User: The target is chorismate mutase from Pseudomonas.

Target sequence: MSDAYTYPSFLVTLGVSTLHYIPMVESLRAEVLQLRSERANIGLKALSENRSPTGDEVARVRVLNRELVDREPELLVILECLYSALREDMELAKSQA

Starting minibinder: PSRRERRRVVRRAQKKYDEIEELGEEFKEVADKDPDKAGELLREIFEKVFEIKQIFADAGPDEDLDLAFSAFLFAALEIIMSILFV

Modelled complex:
Amino acid sequence: MSDAYTYPSFLVTLGVSTLHYIPMVESLRAEVLQLRSERANIGLKALSENRSPTGDEVARVRVLNRELVDREPELLVILECLYSALREDMELAKSQA
Amino acid sequence: PSRRERRRVVRRAQKKYDEIEELGEEFKEVADKDPDKAGELLREIFEKVFEIKQIFADAGPDEDLDLAFSAFLFAALEIIMSILFV
Repeated sequence: MSDAYTYPSFLVTLGVSTLHYIPMVESLRAEVLQLRSERANIGLKALSENRSPTGDEVARVRVLNRELVDREPELLVILECLYSALREDMELAKSQA
Repeated sequence: PSRRERRRVVRRAQKKYDEIEELGEEFKEVADKDPDKAGELLREIFEKVFEIKQIFADAGPDEDLDLAFSAFLFAALEIIMSILFV
């Protein structure tokens, strides 16, 4: 009953490939969100204290920026795979309607 | 790339992102009423994400543009997740 976990809002039955890629997208999204949140918190802390970021804070932001950029190719690949899988699901749904 | 060139790339990407936002809202309006239209809107959304990728790729390597692309990609991902997995 693996396909019973989620029903997409446009009522297309999700295939095995789509269900495989969904948790990969969610995991990578969570990683990116965590990186962006840490970077934002550094900026907000400096702002709330009415000061410029420290040298250590600047160095940390540079590391976070590199980690964010490094995730771009992986996210794009996974999104392309998700789209291809979803397109197959939609084509199957059309042929069965 | 010059400062002017970076701004042009970002403006082109912003225009495509604004289109994605509009398509996402239209998707939400038709999703339970017209599955064929919803499917076409989803296709357009993904295609525009890949167009944003191409806009940045055409600009060549640049650390600041790579960060801008990261922001657009994440924002578009949020729209995609909001319409597919509610």

All structures and binding effects discussed here are predicted by computation, not measured in a laboratory.

What does F46L, in the binder's second helix, do?

Advisor: F46L gives a large predicted loss, so the starting design stays. The binder's F46 rests against target L79, Y83 and L86, whereas leucine reaches only Y83. A few contacts form elsewhere, including a salt bridge from binder K53 to target E80, but the smaller side chain probably leaves this hydrophobic patch underfilled.

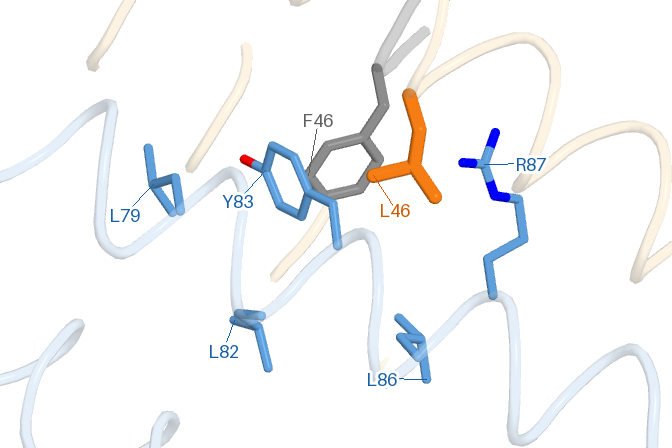
F46L is shown with the old side chain in gray, the new one in orange, and target L79, Y83 and L86 among the residues in blue. Only one of the repeated predictions is pictured each time, with dashes for its possible hydrogen bonds; the text goes by what most predictions agree on, which may be fewer bonds.

User: What about E78Y, in the third helix?

Advisor: E78Y is computed to be strongly unfavorable and is dropped. The binder's E78 forms a salt bridge with target R29, and with tyrosine there, the complex cannot be modelled reliably. Removing the negative charge that complements the arginine is a plausible cause, as is the ring's added bulk.

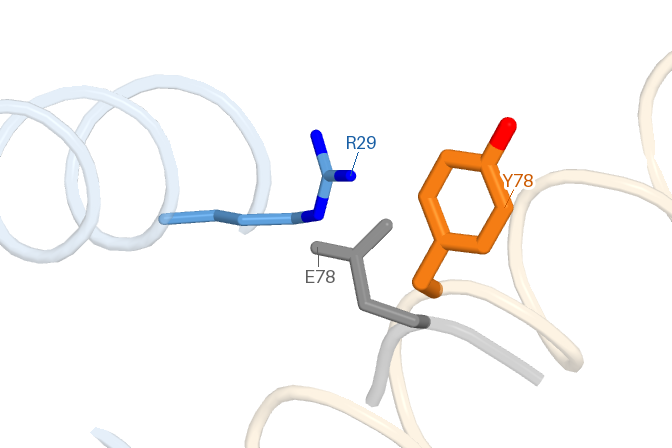
E78Y is shown beside target R29.

User: How does L67I, earlier in that helix, fare?

Advisor: It is far inferior by the score and is not kept. The binder's L67 lies against target N65 and V69, while isoleucine finds no lasting contact. The two are equally large and both hydrophobic, which suggests that shape matters: isoleucine branches closer to the backbone.

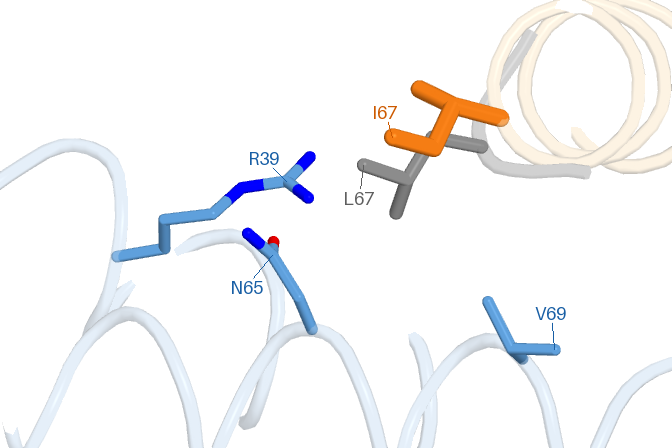
L67I appears with target R39, N65 and V69.

User: Suppose a step combines A31F and D32N in the first helix with F69H in the third.

Advisor: The result is a large predicted loss, and none is retained. In the starting design, binder A31 meets target F10, binder D32 grazes target S9, and binder F69 leans on target E72 and L76. The variant's placement is too uncertain to reveal new contacts. Crowding at position 31 or a more polar ring at 69 could be responsible, but the effects cannot be separated.

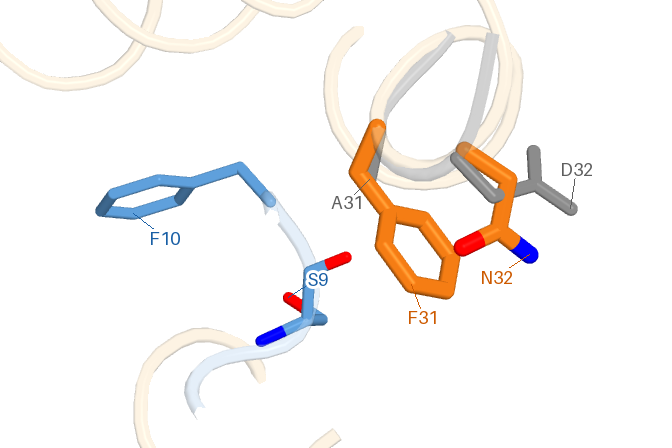
A31F and D32N are shown near target S9 and F10, with the variant superimposed on the earlier design's pose.

User: And L73A and M81V in the third helix, with F85L in the loop after it?

Advisor: That set is computed to be unfavorable and is set aside. The binder's L73 spans target E72, L75 and L76, of which alanine keeps only L76. Binder M81 sits against target V25 and E26, whereas valine just brushes V25 and R29. Leucine at 85 still meets target I22. Thinner packing may explain the loss, though no single substitution can be blamed.

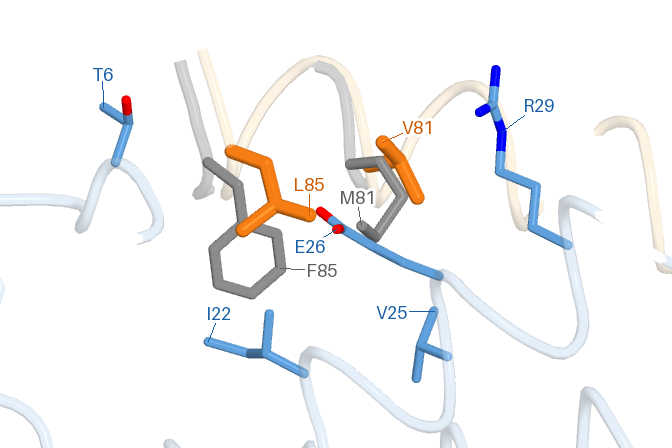
F85L and M81V appear with target I22, V25, E26 and R29.

User: What happens with F74D, midway along the third helix?

Advisor: F74D is inferior by the score, leaving the start as the best design so far. The binder's ring covers target V32, L33 and R36, while aspartate only skims these and R29. It forms no salt bridge with either arginine, so it seems to give up packing without finding a partner for its charge.

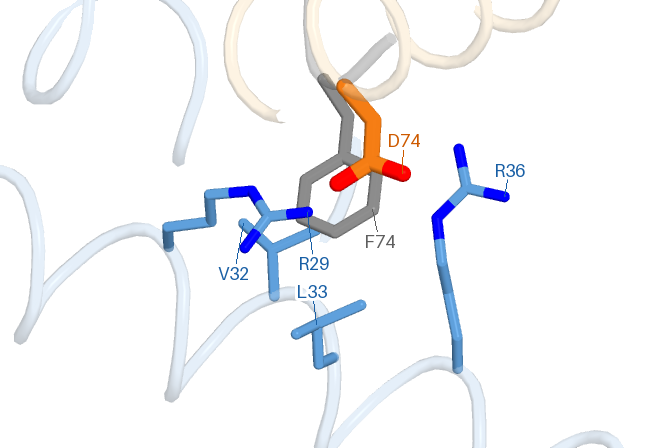
F74D is shown among target R29, V32, L33 and R36.

User: What does L67A do?

Advisor: L67A brings a large predicted loss and is discarded. Where leucine meets target N65 and V69, the alanine variant has no dependable bound arrangement. Together with L67I, this suggests that the site needs both the reach and the shape of leucine.

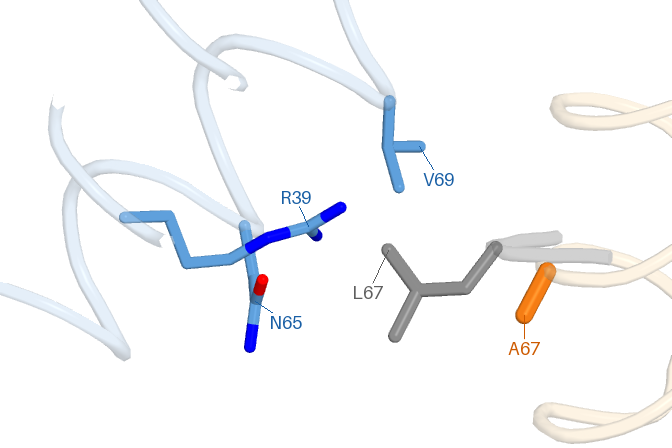
L67A is drawn with target R39, N65 and V69.

User: How about F46W together with D66Y and L77I in the third helix?

Advisor: The combination is computed to be highly unfavorable, so the start stands. Beforehand, binder F46 contacts target L79, Y83 and L86, binder D66 contacts target V69, and binder L77 contacts target R29 and L75. Afterward, the binder cannot be placed with confidence. Two bulkier residues and a differently branched one may spoil the fit, but their shares are unknown.

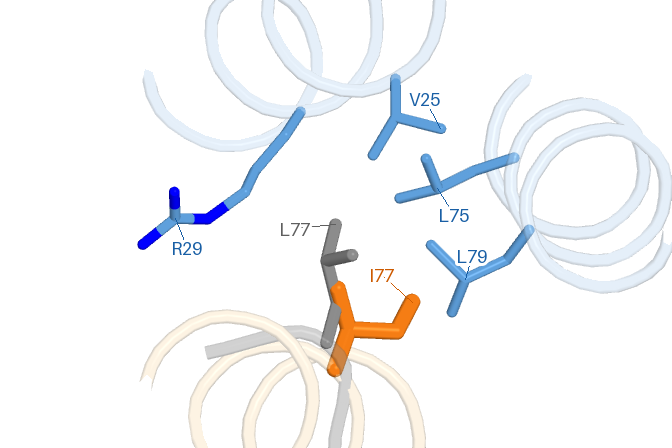
L77I appears with target V25, R29, L75 and L79.

User: What about R43L, in the second helix?

Advisor: R43L yields a predicted gain and becomes the best design so far. The binder's arginine touches only target Y83, while leucine settles among Y83, L86, R87 and M90. Nearby, binder E47 gains a hydrogen bond to target Y83. Leucine probably suits this largely hydrophobic surface, and it also removes a positive charge near target R87. The steps now build on this design, whose modelled contacts shift somewhat elsewhere too.

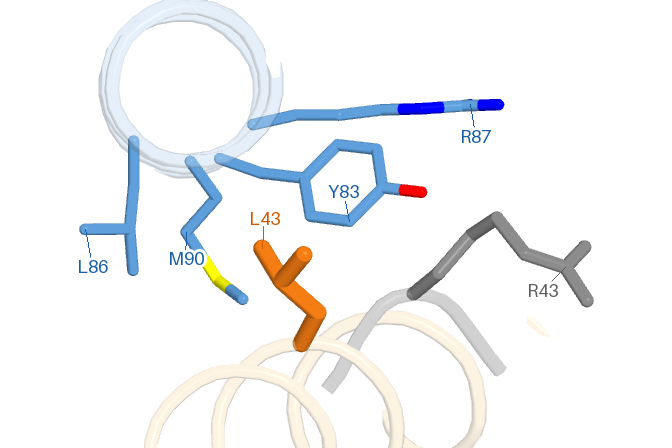
R43L is shown with target Y83, L86, R87 and M90.

User: On that background, how does F46Y do?

Advisor: F46Y is far inferior by the score, so phenylalanine stays. Tyrosine keeps the contacts with target L79, L82 and Y83, adds L86, and hydrogen-bonds to the backbone of L79. Binder F50 loses target L79 and binder L73 loses target E72, but the contacts hardly explain so large a drop. Burying a hydroxyl here may cost more than the bond returns.

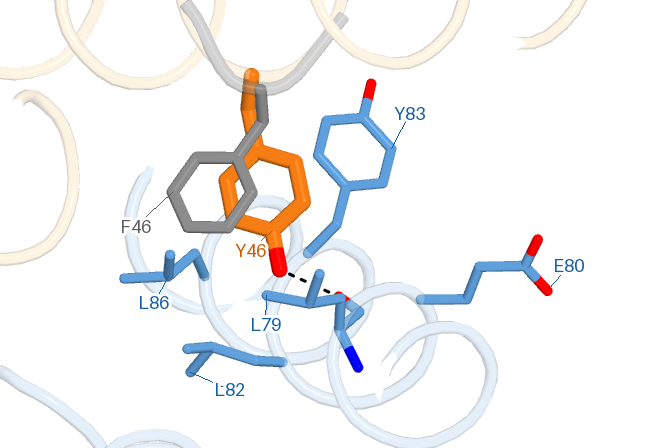
F46Y appears among target L79, L82, Y83 and L86.

User: What follows from F27V, E40L and L77K, one in each helix?

Advisor: Together they produce a predicted loss, and the set is not adopted. Binder position 27 still touches target F10. E40L trades a salt bridge with target K94 for contact with target M90. Binder L77 lies against target L75 and L79, whereas lysine meets V25 and L75 and brings its charge close to target R29. That repulsion and the missing salt bridge are both plausible causes.

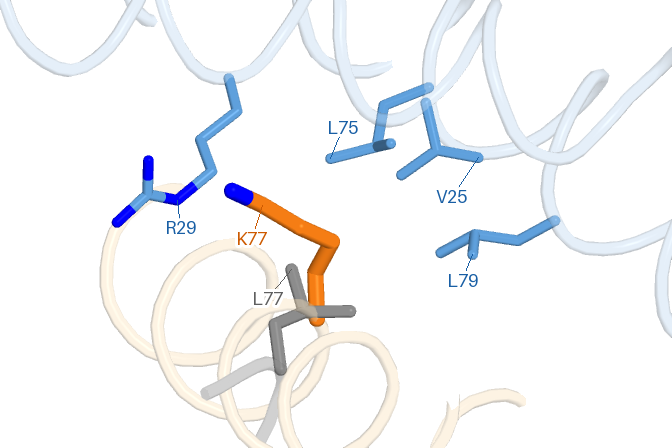
L77K is drawn with target V25, R29, L75 and L79.

User: And L73R?

Advisor: L73R leaves the score essentially unchanged and is not carried forward. The binder's leucine contacts target E72 and L76. Arginine keeps both and adds contact with target L75, a salt bridge to E72 and a hydrogen bond to the backbone of L68. Its long stem apparently stands in for leucine, while the polar bonds may only repay the cost of taking its charge out of water.

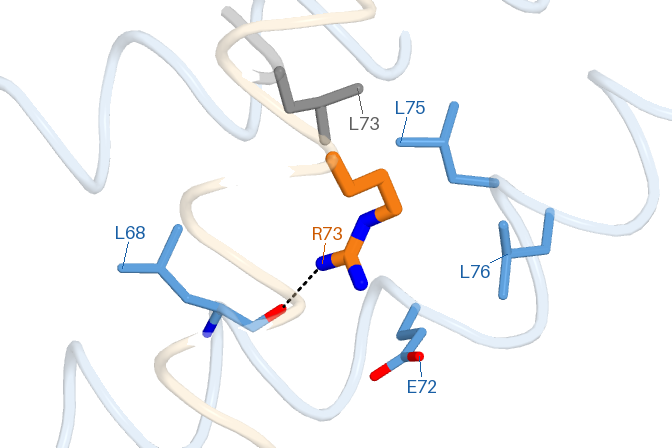
L73R is shown with target L68, E72, L75 and L76.

User: What is the effect of F74N?

Advisor: F74N is computed to be about neutral, and phenylalanine is retained. In this design the ring touches target R29, V32 and L75, while asparagine rests on target R36. The ring therefore looks dispensable here. The earlier loss with aspartate may owe more to its charge than its size, although that step starts from a different design.

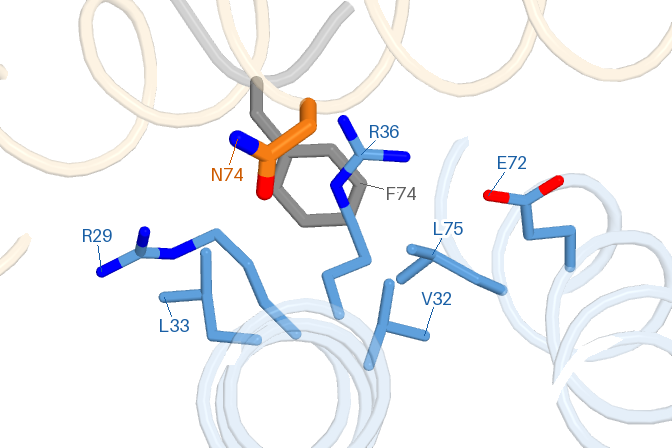
F74N appears with target R29, V32, R36 and L75.

User: How does M81G turn out?

Advisor: There is no appreciable predicted change, so methionine stays. The binder's M81 lies across target V25, E26 and R29, and glycine keeps only a glancing contact with R29. That packing seems to contribute little, which also makes M81V a less likely cause of the earlier loss alongside L73A and F85L.

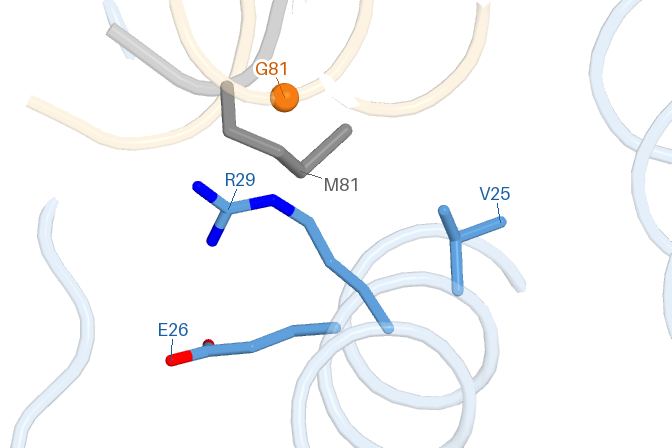
M81G is shown near target V25, E26 and R29.

User: What if L43V is combined with S70H and M81V in the third helix?

Advisor: This step is about level by the score, and the best design so far is unchanged. Valine at binder position 43 keeps target L86, R87 and M90 but loses Y83. Histidine at 70 preserves serine's hydrogen bond to target R36 and adds packing and hydrogen bonds with target L68 and E72. Valine at 81 retains only target R29. The effects may cancel, or each may be small.

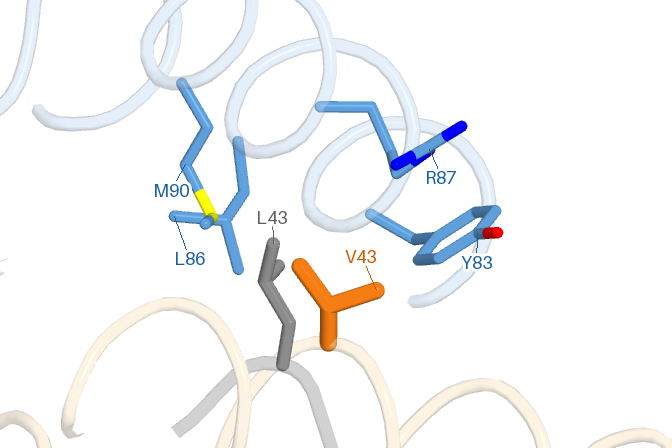
L43V is drawn with target Y83, L86, R87 and M90.

User: What does F27V do by itself?

Advisor: F27V gives a large predicted gain and joins R43L in the best design so far. Both side chains touch target F10, so that contact alone does not explain it. Binder A31 now meets F10 too, binder S70 regains a backbone hydrogen bond with target E72, and binder L73 reaches target L75. The smaller residue may let the helices seat better. This also points to E40L, L77K or both as the source of the earlier combined loss.

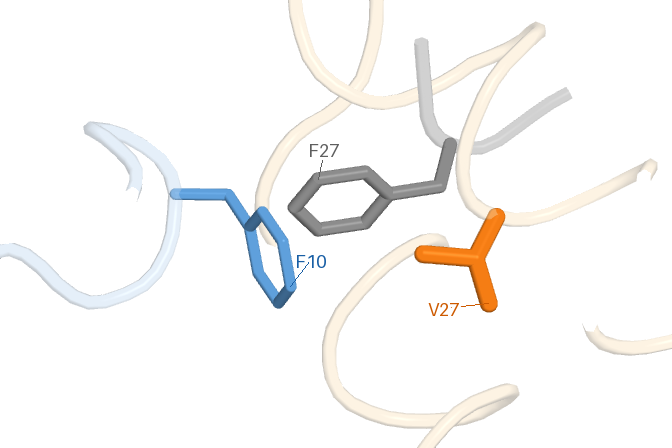
F27V is shown beside target F10.

User: How about D36F in the second helix, A71D in the third and F85I in the loop?

Advisor: The trio is computed to be favorable and is kept. Binder D36 has no stable partner on the target, whereas phenylalanine reaches target L14, A93 and K94. Binder A71 scarcely meets target R36, while aspartate forms salt bridges with both R36 and R39. Isoleucine at 85 holds on to target Y5, I22 and E26 but loses Y7. Added hydrophobic coverage and charge pairing could both help, but no variant isolates either.

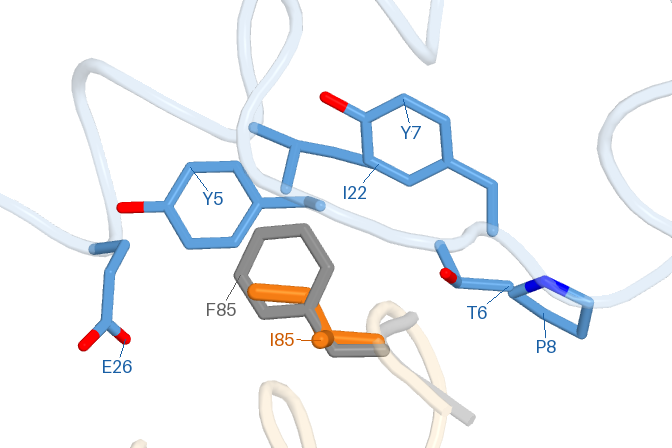
F85I appears with target Y5, Y7, I22 and E26.

User: Which design ranks highest overall?

Advisor: The one carrying F27V, D36F, R43L, A71D and F85I. It is far superior to the start by the score, and its interface is predicted with confidence.

Final sequence: PSRRERRRVVRRAQKKYDEIEELGEEVKEVADKDPFKAGELLLEIFEKVFEIKQIFADAGPDEDLDLAFSDFLFAALEIIMSILIV

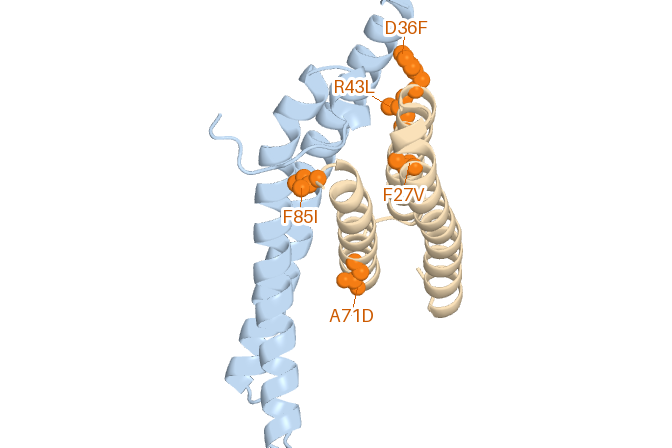
The whole final complex is shown with the target in pale blue, the binder in pale orange, and side chains that differ from the start as orange spheres.

User: What does this target want from a binder?

Advisor: The predictions favor closely fitted hydrophobic side chains along the target's helical stretch from N65 to M90. On the binder, that means phenylalanine at 46 against target L79, L82 and Y83, leucine at 67 near target N65, and an aliphatic residue such as leucine at 43. Beside target F10, valine is strongly preferred to phenylalanine at binder position 27.

They also favor well-placed acids opposite the target's arginines, most clearly binder E78 against target R29. Binder D71, facing target R36 and R39, is supported only as part of a set with binder F36 and I85. Other binder positions are more forgiving, with 73 accepting arginine, 74 asparagine and 81 glycine.

The predictions argue against leucine or tyrosine at binder position 46, isoleucine or alanine at 67, aspartate at 74 and tyrosine at 78. Less certainly, they discourage a positive charge at binder position 77, close to target R29.